Mutating a minibinder against a Markadamsvirinae homing endonuclease

The target is a homing endonuclease from Markadamsvirinae, or possibly one domain of it: MSLYKVYILANRDLMKIPKRTKIGISMNPHDRIRTLNLDKIVYRGFEDLYVYGIYETHNPRDLEHAAHIYFKKYRCNLRGFEGCTEFFDIHPQLAERFLLNTGAKKIYDPNINLEVDV

The starting minibinder, our initial reference: MRRQLREIFPTLSERGIDDLADALRAVGPEMADFAFAPERRKQPELLVKLLTFHADAAGHHRTARDLREILEEVEAAMRQ

A model of the two together, with the target as the first chain:
């Protein structure tokens, strides 16, 4: 079993256009979002990203690659920072459905663990 | 593409092979290259699940159901 997890990042405001859904791998997905937020100089408005889900699979690199191929035509036109080609203008539910249907198991869901809004 | 699909799925019908070829063409040649890479032969569950997903996404639900039956056979064989 790889130590890497597949993760999805999404905008907290799902009415925002374009959507900026990231599909990536990391040993520490929560730390990854902190690093991205520190690089916000190139991410204007990305301070509102959150971990939409974390997923486990036997082959995280291969699954990430397949997802990136599948969503390629929706890739955001972002430049100038690490990981900028891994954001997609899709609802994060579509990214999640792809991962779950191709063998990933969800191991973190912020909606189960999130504080009640308001 | 059909010959490689037949090698992966020797018992799938000709219609099933045609449906998978159609689904892969709709996604583009990069997905076919990924699916047919030699590494995928060591990952049969990932490969079958991926191709089933594409068959469903292309509307080939009968073929996707046939692939799910094959997946169950793959999973059972791996538990032995």
């Amino acid at each position: 079993m790889s130590l890497y997890k597949v993760y999805i990042l999404a905008n907290r405001d799902l009415m925002k256009i374009p959507k900026r859904t990231k599909i990536g791998i990391s040993m520490n997905p929560h730390d990854r979002i902190r690093t991205l937020n520190l690089d916000k100089i190139v991410y204007r408005g990305f301070e509102d990203l959150y971990v939409y889900g974390i997923y486990e699979t036997h082959n995280p690199r291969d699954l990430e690659h397949a997802a990136h191929i599948y969503f390629k035509k929706y890739r955001c036109n972002l430049r100038g920072f690490e990981g900028c080609t891994e954001f997609f203008d899709i609802h994060p539910q579509l990214a999640e459905r792809f991962l779950l249907n191709t063998g990933a198991k969800k191991i973190y869901d912020p909606n189960i663990n999130l504080e009640v809004d308001v | 593409m059909r010959r490689q699909l037949r090698e992966i799925f020797p018992t799938l019908s000709e219609r099933g092979i045609d449906d998978l070829a159609d689904a892969l063409r709709a996604v583009g040649p990069e997905m076919a290259d990924f699916a047919f890479a030699p590494e995928r032969r060591k990952q049969p569950e990932l490969l079958v699940k991926l191709l089933t997903f594409h068959a469903d996404a292309a509307g080939h639900h009968r073929t996707a159901r046939d692939l799910r039956e094959i997946l169950e056979e793959v999973e059972a064989a791996m538990r032995q």

Every structure and binding effect described here is predicted by computation, and none is measured.

Step 1. When Phe53Met is modeled, the complex with the target is strongly destabilized. Phe53, in the binder's fifth helix, lies against target Tyr70, Phe98, Asn101 and Thr102. Methionine reaches the same residues, although binder Gln43 loses its hydrogen bond to target Asn59. The contacts hardly account for so large a drop. One possibility is that, in this version of the binder, a flexible chain fills the aromatic patch less well than a rigid ring. The starting design stays the reference.

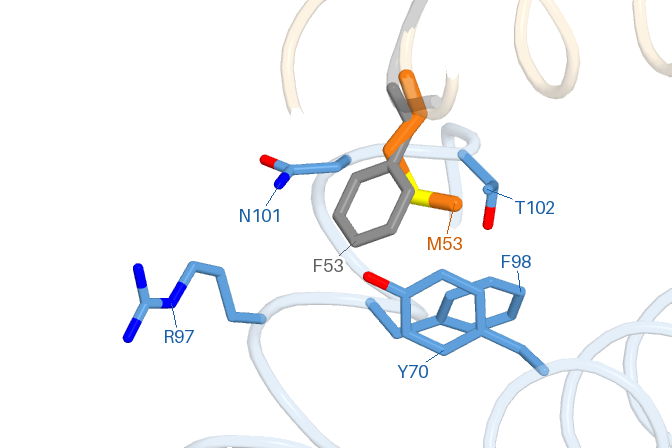
Phe53Met beside target Tyr70, Arg97, Phe98, Asn101 and Thr102, with the old side chain in gray, the new one in orange and the target's residues in blue. Dashes in these pictures mark polar contacts in a single prediction; some don't hold up in repeat predictions, and the text doesn't count them.

Step 2. With Asp18Ser in place, the binder is predicted to outperform the reference. Position 18 is in the second helix, and neither aspartate nor serine makes a lasting contact with the target. The changes appear elsewhere: binder Phe53 now touches target Arg97, and binder His54 forms a hydrogen bond with target Tyr70. Meanwhile Phe34 and Gln43 of the binder lose their contact and hydrogen bond, respectively, with target Asp62, and binder Lys49 leaves target Gly103. The benefit of removing this negative charge seems indirect, and these trades do not clearly explain it. Asp18Ser is carried forward in the new reference.

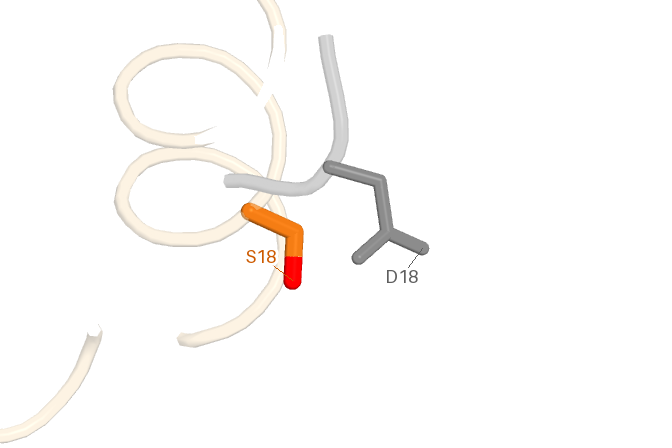
Asp18Ser, with the old binder superposed on the new pose and no target residue near enough to draw.

Step 3. If we introduce Phe53Ile, we see much looser predicted binding. In the reference, the phenyl ring rests among target Tyr70, Arg97, Phe98 and Asn101. With isoleucine, the binder has no reliable placement on the target, so there are no new contacts to read. Isoleucine is hydrophobic but shorter and branched near the backbone, and the interface as it stands may depend on the ring's larger surface. We keep Phe53.

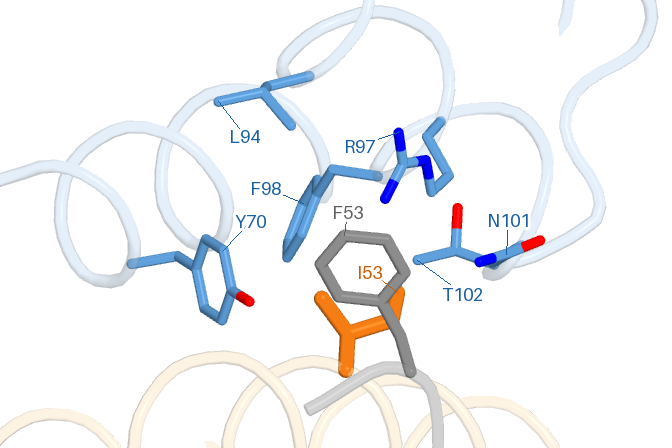
Phe53Ile with target Tyr70, Leu94, Arg97, Phe98, Asn101 and Thr102.

Step 4. Modeling Glu30Asn leaves the complex much less stable. Glu30, in the binder's third helix, leans against target Lys72 and forms a salt bridge with it. Asparagine is shorter and neutral, and only grazes Lys72 and nearby Ile69. Elsewhere, binder Leu46 settles against target Asp62, while binder Gln43 loses its packing with target Asn59. The missing salt bridge is the likeliest cause, though charge and reach change together here. The mutation is dropped.

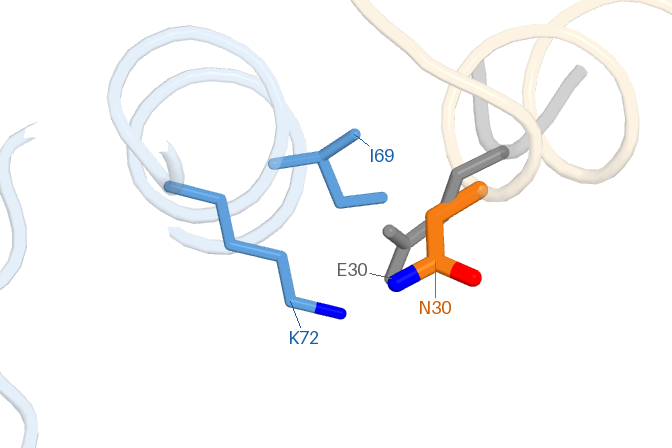
Glu30Asn next to target Ile69 and Lys72.

Step 5. With Phe34Thr in place, the binder falls far short of the reference in the prediction. Phe34 sits one turn along from Glu30 and covers His65, Ala66 and Ile69 on a target helix. The threonine variant yields no dependable model of the complex. Alanine's small side chain leaves room for a ring to lie close to that helix, and a short, partly polar threonine probably cannot cover the same surface. Phe34 stays.

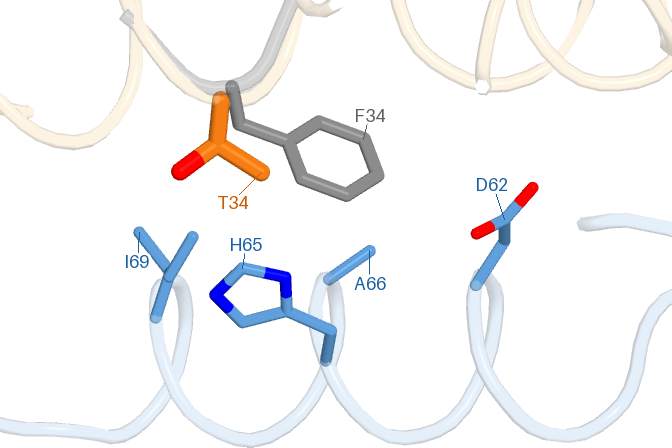
Phe34Thr, overlaid on the reference pose, with target Asp62, His65, Ala66 and Ile69.

Step 6. If we introduce Phe53Leu, the expected binding is far weaker. The ring's contacts with target Tyr70, Arg97, Phe98 and Asn101 give way to a binder whose position is uncertain. Leucine branches farther from the backbone than isoleucine and suits a helix well, yet it fares similarly. This suggests that, in the current reference, the problem is lost size or flatness more than the position of the branch. The reference is unchanged.

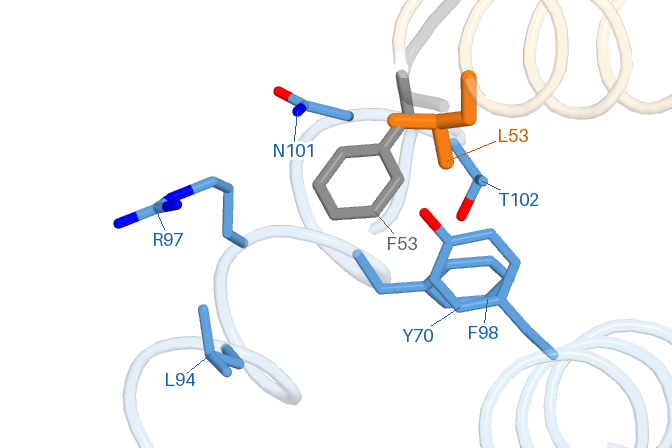
Phe53Leu among target Tyr70, Leu94, Arg97, Phe98, Asn101 and Thr102.

Step 7. When Leu50Arg is modeled, the complex is severely destabilized. Leu50 lies one turn before Phe53 and makes a nonpolar contact with target Phe98. With arginine, no trustworthy bound arrangement emerges. A long, charged side chain is costly to shield from water, and it probably fits poorly where a compact hydrocarbon meets the target's ring. We retain the leucine.

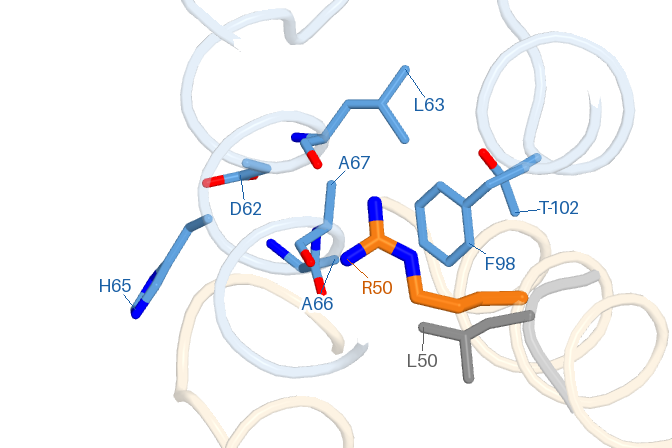
Leu50Arg placed on the reference pose, near target Asp62, Leu63, His65, Ala66, Ala67, Phe98 and Thr102.

Step 8. Carrying Met31Ala, the binder is computed to underperform the reference by a wide margin. Met31, in the third helix, nestles against target Ile69 and Tyr70, which also contact binder Phe34 and Phe53, respectively. The alanine variant cannot be placed with any certainty. Trimming methionine to a methyl group likely leaves a gap in an otherwise continuous hydrophobic patch. Met31 is kept.

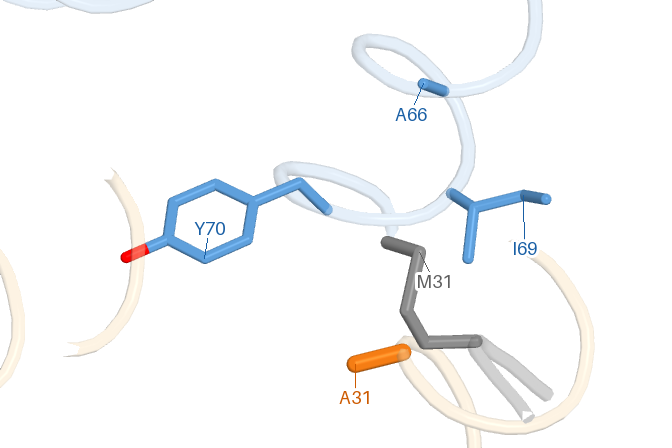
Met31Ala superposed on the reference pose, with target Ala66, Ile69 and Tyr70.

Step 9. If we introduce Glu30Lys, predicted binding loosens sharply. Glutamate pairs with target Lys72, whereas the lysine variant finds no convincing position on the target. The mutation removes the salt bridge and presumably sets one positive charge near another. Since lysine has ample length, the result points toward charge as an important part of what glutamate provides. The mutation is not taken forward.

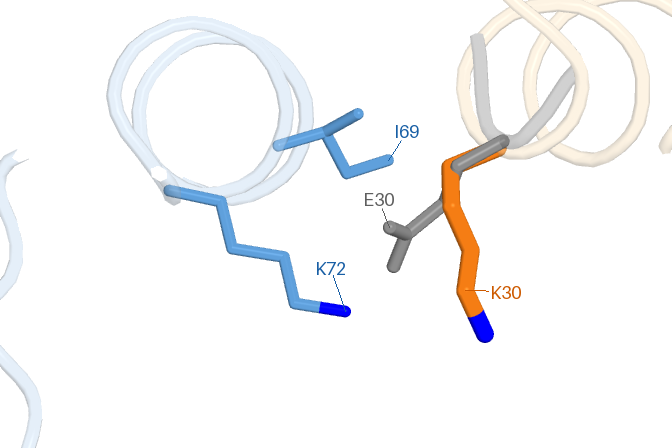
Glu30Lys alongside target Ile69 and Lys72.

Step 10. When Leu50Glu is modeled, the complex loses much of its stability. Leucine's contact with target Phe98 again has no counterpart we can inspect, because the bound model is unreliable. Both a positive and a negative side chain now do badly at this position. The simplest inference is that the spot beside Phe98 favors a nonpolar residue and tolerates charge of either sign poorly. The reference stands.

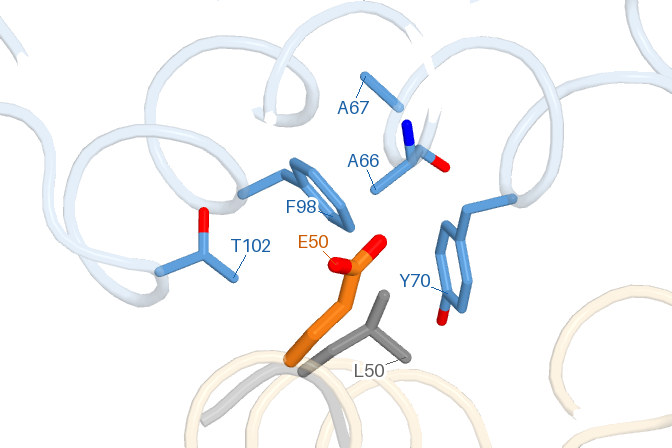
Leu50Glu shown on the reference pose, with target Ala66, Ala67, Tyr70, Phe98 and Thr102.

Step 11. With Lys49Tyr in place, the binder is predicted to trail the reference badly. Lys49, in the fifth helix, rests against target Thr102 and has no salt bridge to the target. The tyrosine variant has no well-defined bound position. That modest contact does not explain the size of the loss. A broad, rigid ring may fit poorly where a slender chain can bend, or the positive charge may matter in some indirect way. Lys49 remains.

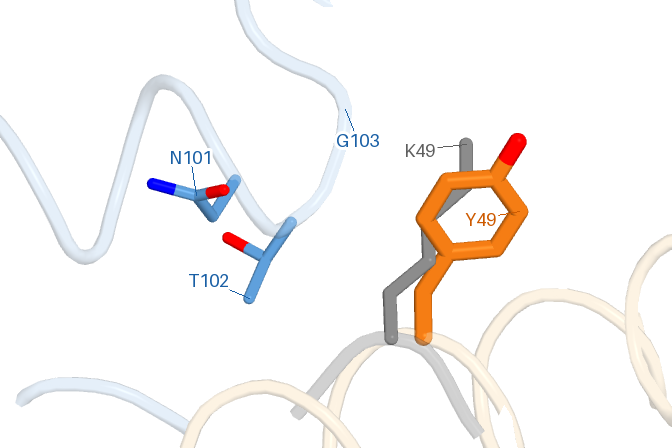
Lys49Tyr overlaid on the reference pose, beside target Asn101, Thr102 and Gly103.

Step 12. If we introduce Phe53Asn, the calculation gives far looser binding. Phenylalanine spans target Tyr70, Arg97, Phe98 and Asn101, while asparagine leaves the binder without a credible placement. An amide could in principle form hydrogen bonds with Tyr70 or Asn101, but there is no sign of such compensation. Being both small and polar, it probably gives up the most nonpolar surface of the replacements tried so far. We leave Phe53 as it is.

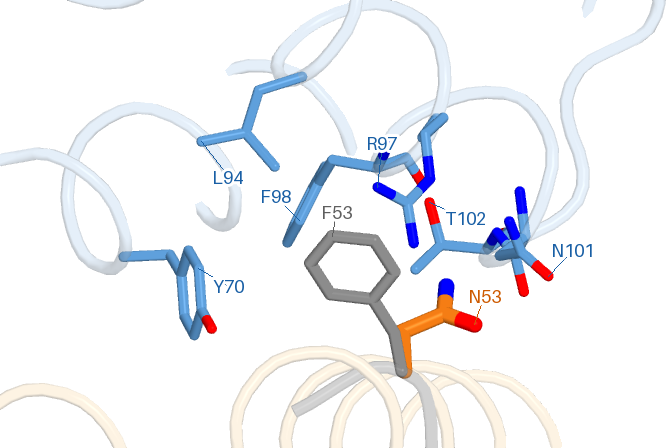
Phe53Asn set on the reference pose, with target Tyr70, Leu94, Arg97, Phe98, Asn101 and Thr102.

Step 13. When Leu46Phe is modeled, the complex with the target is stabilized. Leu46, early in the fifth helix, only brushes target Asp62, Leu63 and Thr102. Phenylalanine makes firm contact with Asp62 and Leu63, so the larger side chain appears to fill space that leucine leaves open. Binder Phe34 regains its contact with target Asp62, and binder Gln43 its hydrogen bond to the same residue. Binder Phe53 trades target Arg97 for Thr102, and binder His54 loses its hydrogen bond to target Tyr70. The reference becomes Asp18Ser/Leu46Phe.

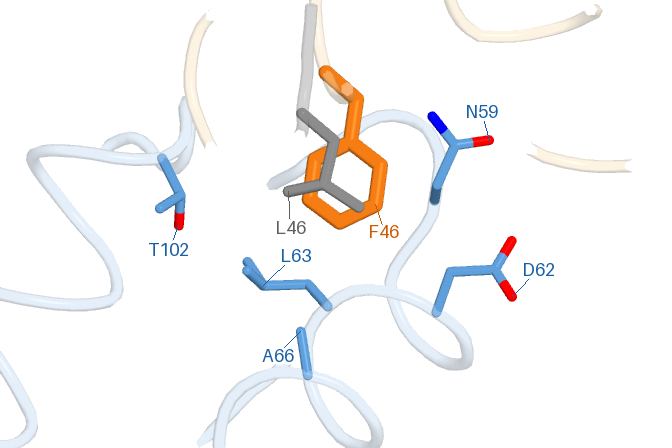
Leu46Phe with target Asn59, Asp62, Leu63, Ala66 and Thr102.

Step 14. With Glu30Phe in place, the binder does much worse than the reference in the model. Glu30 still forms its salt bridge with target Lys72 in the reference, and the phenylalanine variant gives no secure picture of the complex. A ring could conceivably lie against target Ile69, but it cannot offer Lys72 an opposite charge. Neutral, positive and aromatic replacements all lose heavily here, which fits a need for an acidic side chain. We hold on to Glu30.

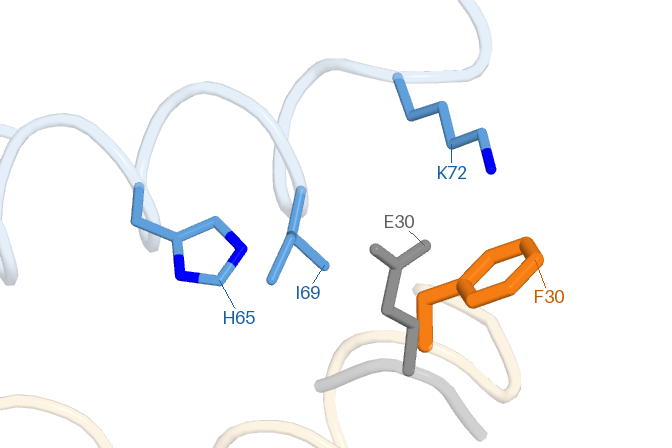
Glu30Phe near target His65, Ile69 and Lys72.

Step 15. If we introduce Arg40Tyr, we see a large drop in predicted binding. Arg40, in the binder's fourth helix, forms a salt bridge with target Asp62. Tyrosine still touches Asp62, but the ionic pairing is gone, and binder Gln43 no longer lies against target Asn59. Contact alone seems insufficient: with Phe34 and Phe46 already close to this aspartate, a positive partner may be especially useful to it. Arg40 stays in the reference.

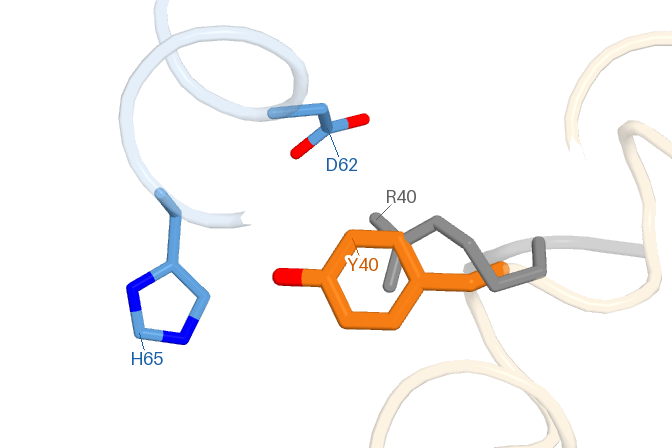
Arg40Tyr facing target Asp62 and His65.

Step 16. When Gln43Tyr is modeled, the complex is destabilized, though less than in the previous step. Gln43, in the loop before the fifth helix, lies against target Asn59 and forms hydrogen bonds with both Asn59 and Asp62. Tyrosine keeps the contact with Asn59 but makes neither bond. Binder Phe46 also comes to touch Asn59, which evidently does not make up the difference. Glutamine's amide can donate and accept hydrogen bonds through separate atoms, and that probably suits this polar pair better than a hydroxyl on a rigid ring. The mutation is set aside.

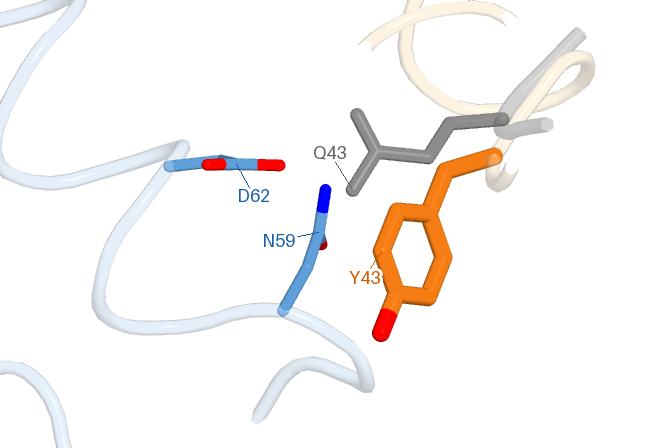
Gln43Tyr with target Asn59 and Asp62.

Step 17. With Phe53Ile in place, now on the Asp18Ser/Leu46Phe background, the binder roughly matches the reference in the prediction. Isoleucine keeps the contacts with target Tyr70, Phe98 and Asn101 but loses Thr102, which binder Phe46 picks up. Binder Val27 also loses its contact with target Tyr70. The same mutation is very costly in step 3, and the two backgrounds differ only at position 46. Phe46 may therefore anchor the helix well enough to make a smaller hydrophobic residue acceptable at 53. With no gain, we keep Phe53.

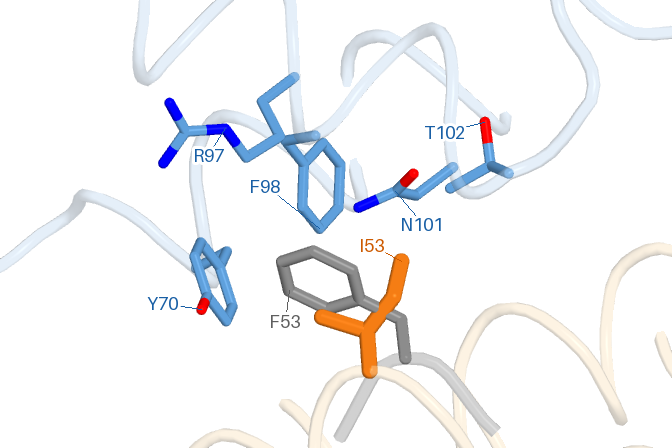
Phe53Ile beside target Tyr70, Arg97, Phe98, Asn101 and Thr102.

Step 18. If we introduce Phe46Ser, the modeled binding becomes much looser. Phe46 covers target Asp62 and Leu63, and with serine the binder's location on the target is unresolved. Serine is small and polar, so it likely leaves that surface uncovered. The predictions at this position follow hydrophobic bulk, with phenylalanine ahead of leucine and serine poor. Phe46 is retained.

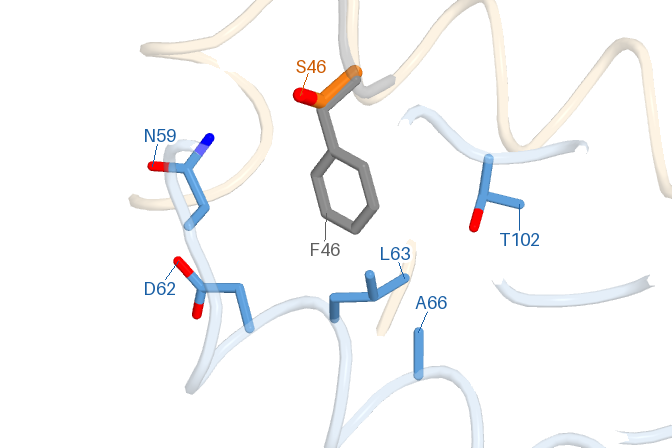
Phe46Ser superposed on the reference pose, with target Asn59, Asp62, Leu63, Ala66 and Thr102.

Step 19. When His54Leu is modeled, the complex gains stability. His54, in the fifth helix, rests against target Tyr70, and leucine does the same. Histidine's hydrogen bond to Tyr70 has been absent since step 13, so the mutation sacrifices no such bond. The contacts do not distinguish the two residues, but a nonpolar, helix-favoring leucine plausibly suits the tyrosine ring better than a polar imidazole does. His54Leu joins the reference.

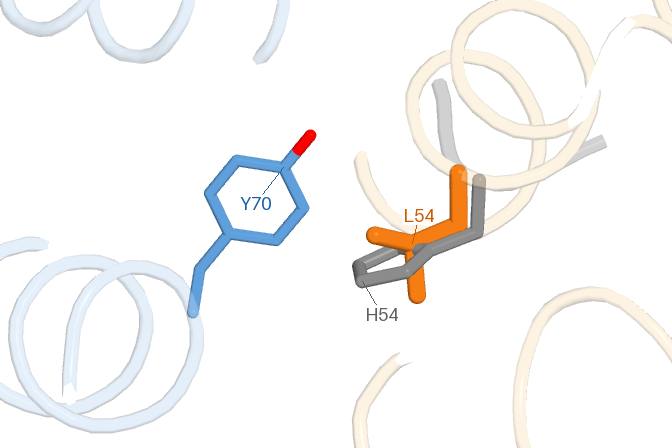
His54Leu next to target Tyr70.

The best design overall is Asp18Ser/Leu46Phe/His54Leu, predicted to bind far better than the starting design and with a confidently modeled interface: MRRQLREIFPTLSERGISDLADALRAVGPEMADFAFAPERRKQPEFLVKLLTFLADAAGHHRTARDLREILEEVEAAMRQ

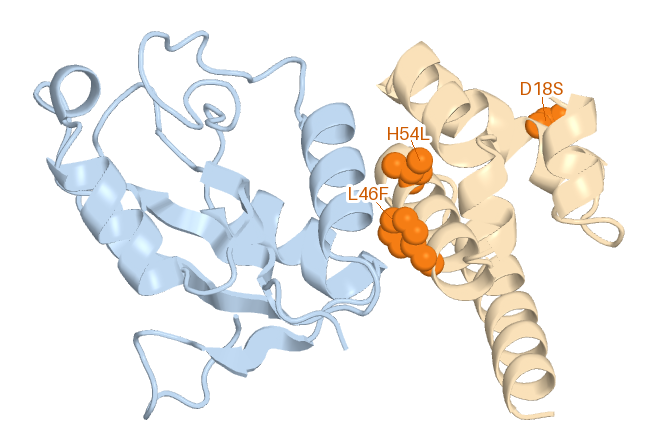
The whole final complex, with the target in pale blue, the binder in pale orange and the side chains that differ from the start as orange spheres.

For this target, the predictions favor a broad hydrophobic face on the binder's third and fifth helices. Phe34 covers target Asp62, His65, Ala66 and Ile69, Met31 meets Ile69 and Tyr70, and Leu50 meets Phe98. A large ring at binder position 46 is favored against target Asp62 and Leu63, as is leucine at 54 against Tyr70, which binder Val27 also touches. Phenylalanine is the most dependable choice at 53, against target Tyr70, Phe98, Asn101 and Thr102, with isoleucine matching it only once Phe46 is present.

Around that face, the predictions favor specific polar partners: an acid at binder position 30 for target Lys72, arginine at 40 for Asp62, and glutamine at 43 for Asn59 and Asp62. Lysine is preferred to tyrosine at 49, beside target Thr102, and serine to aspartate at 18, away from the interface, both for unclear reasons. The models argue against small side chains at 31, 34 and 46, a small polar one at 53, and either charge at 50. Aromatic rings help where there is nonpolar surface to cover, but are disfavored in place of the salt bridges and hydrogen bonds at 30, 40 and 43.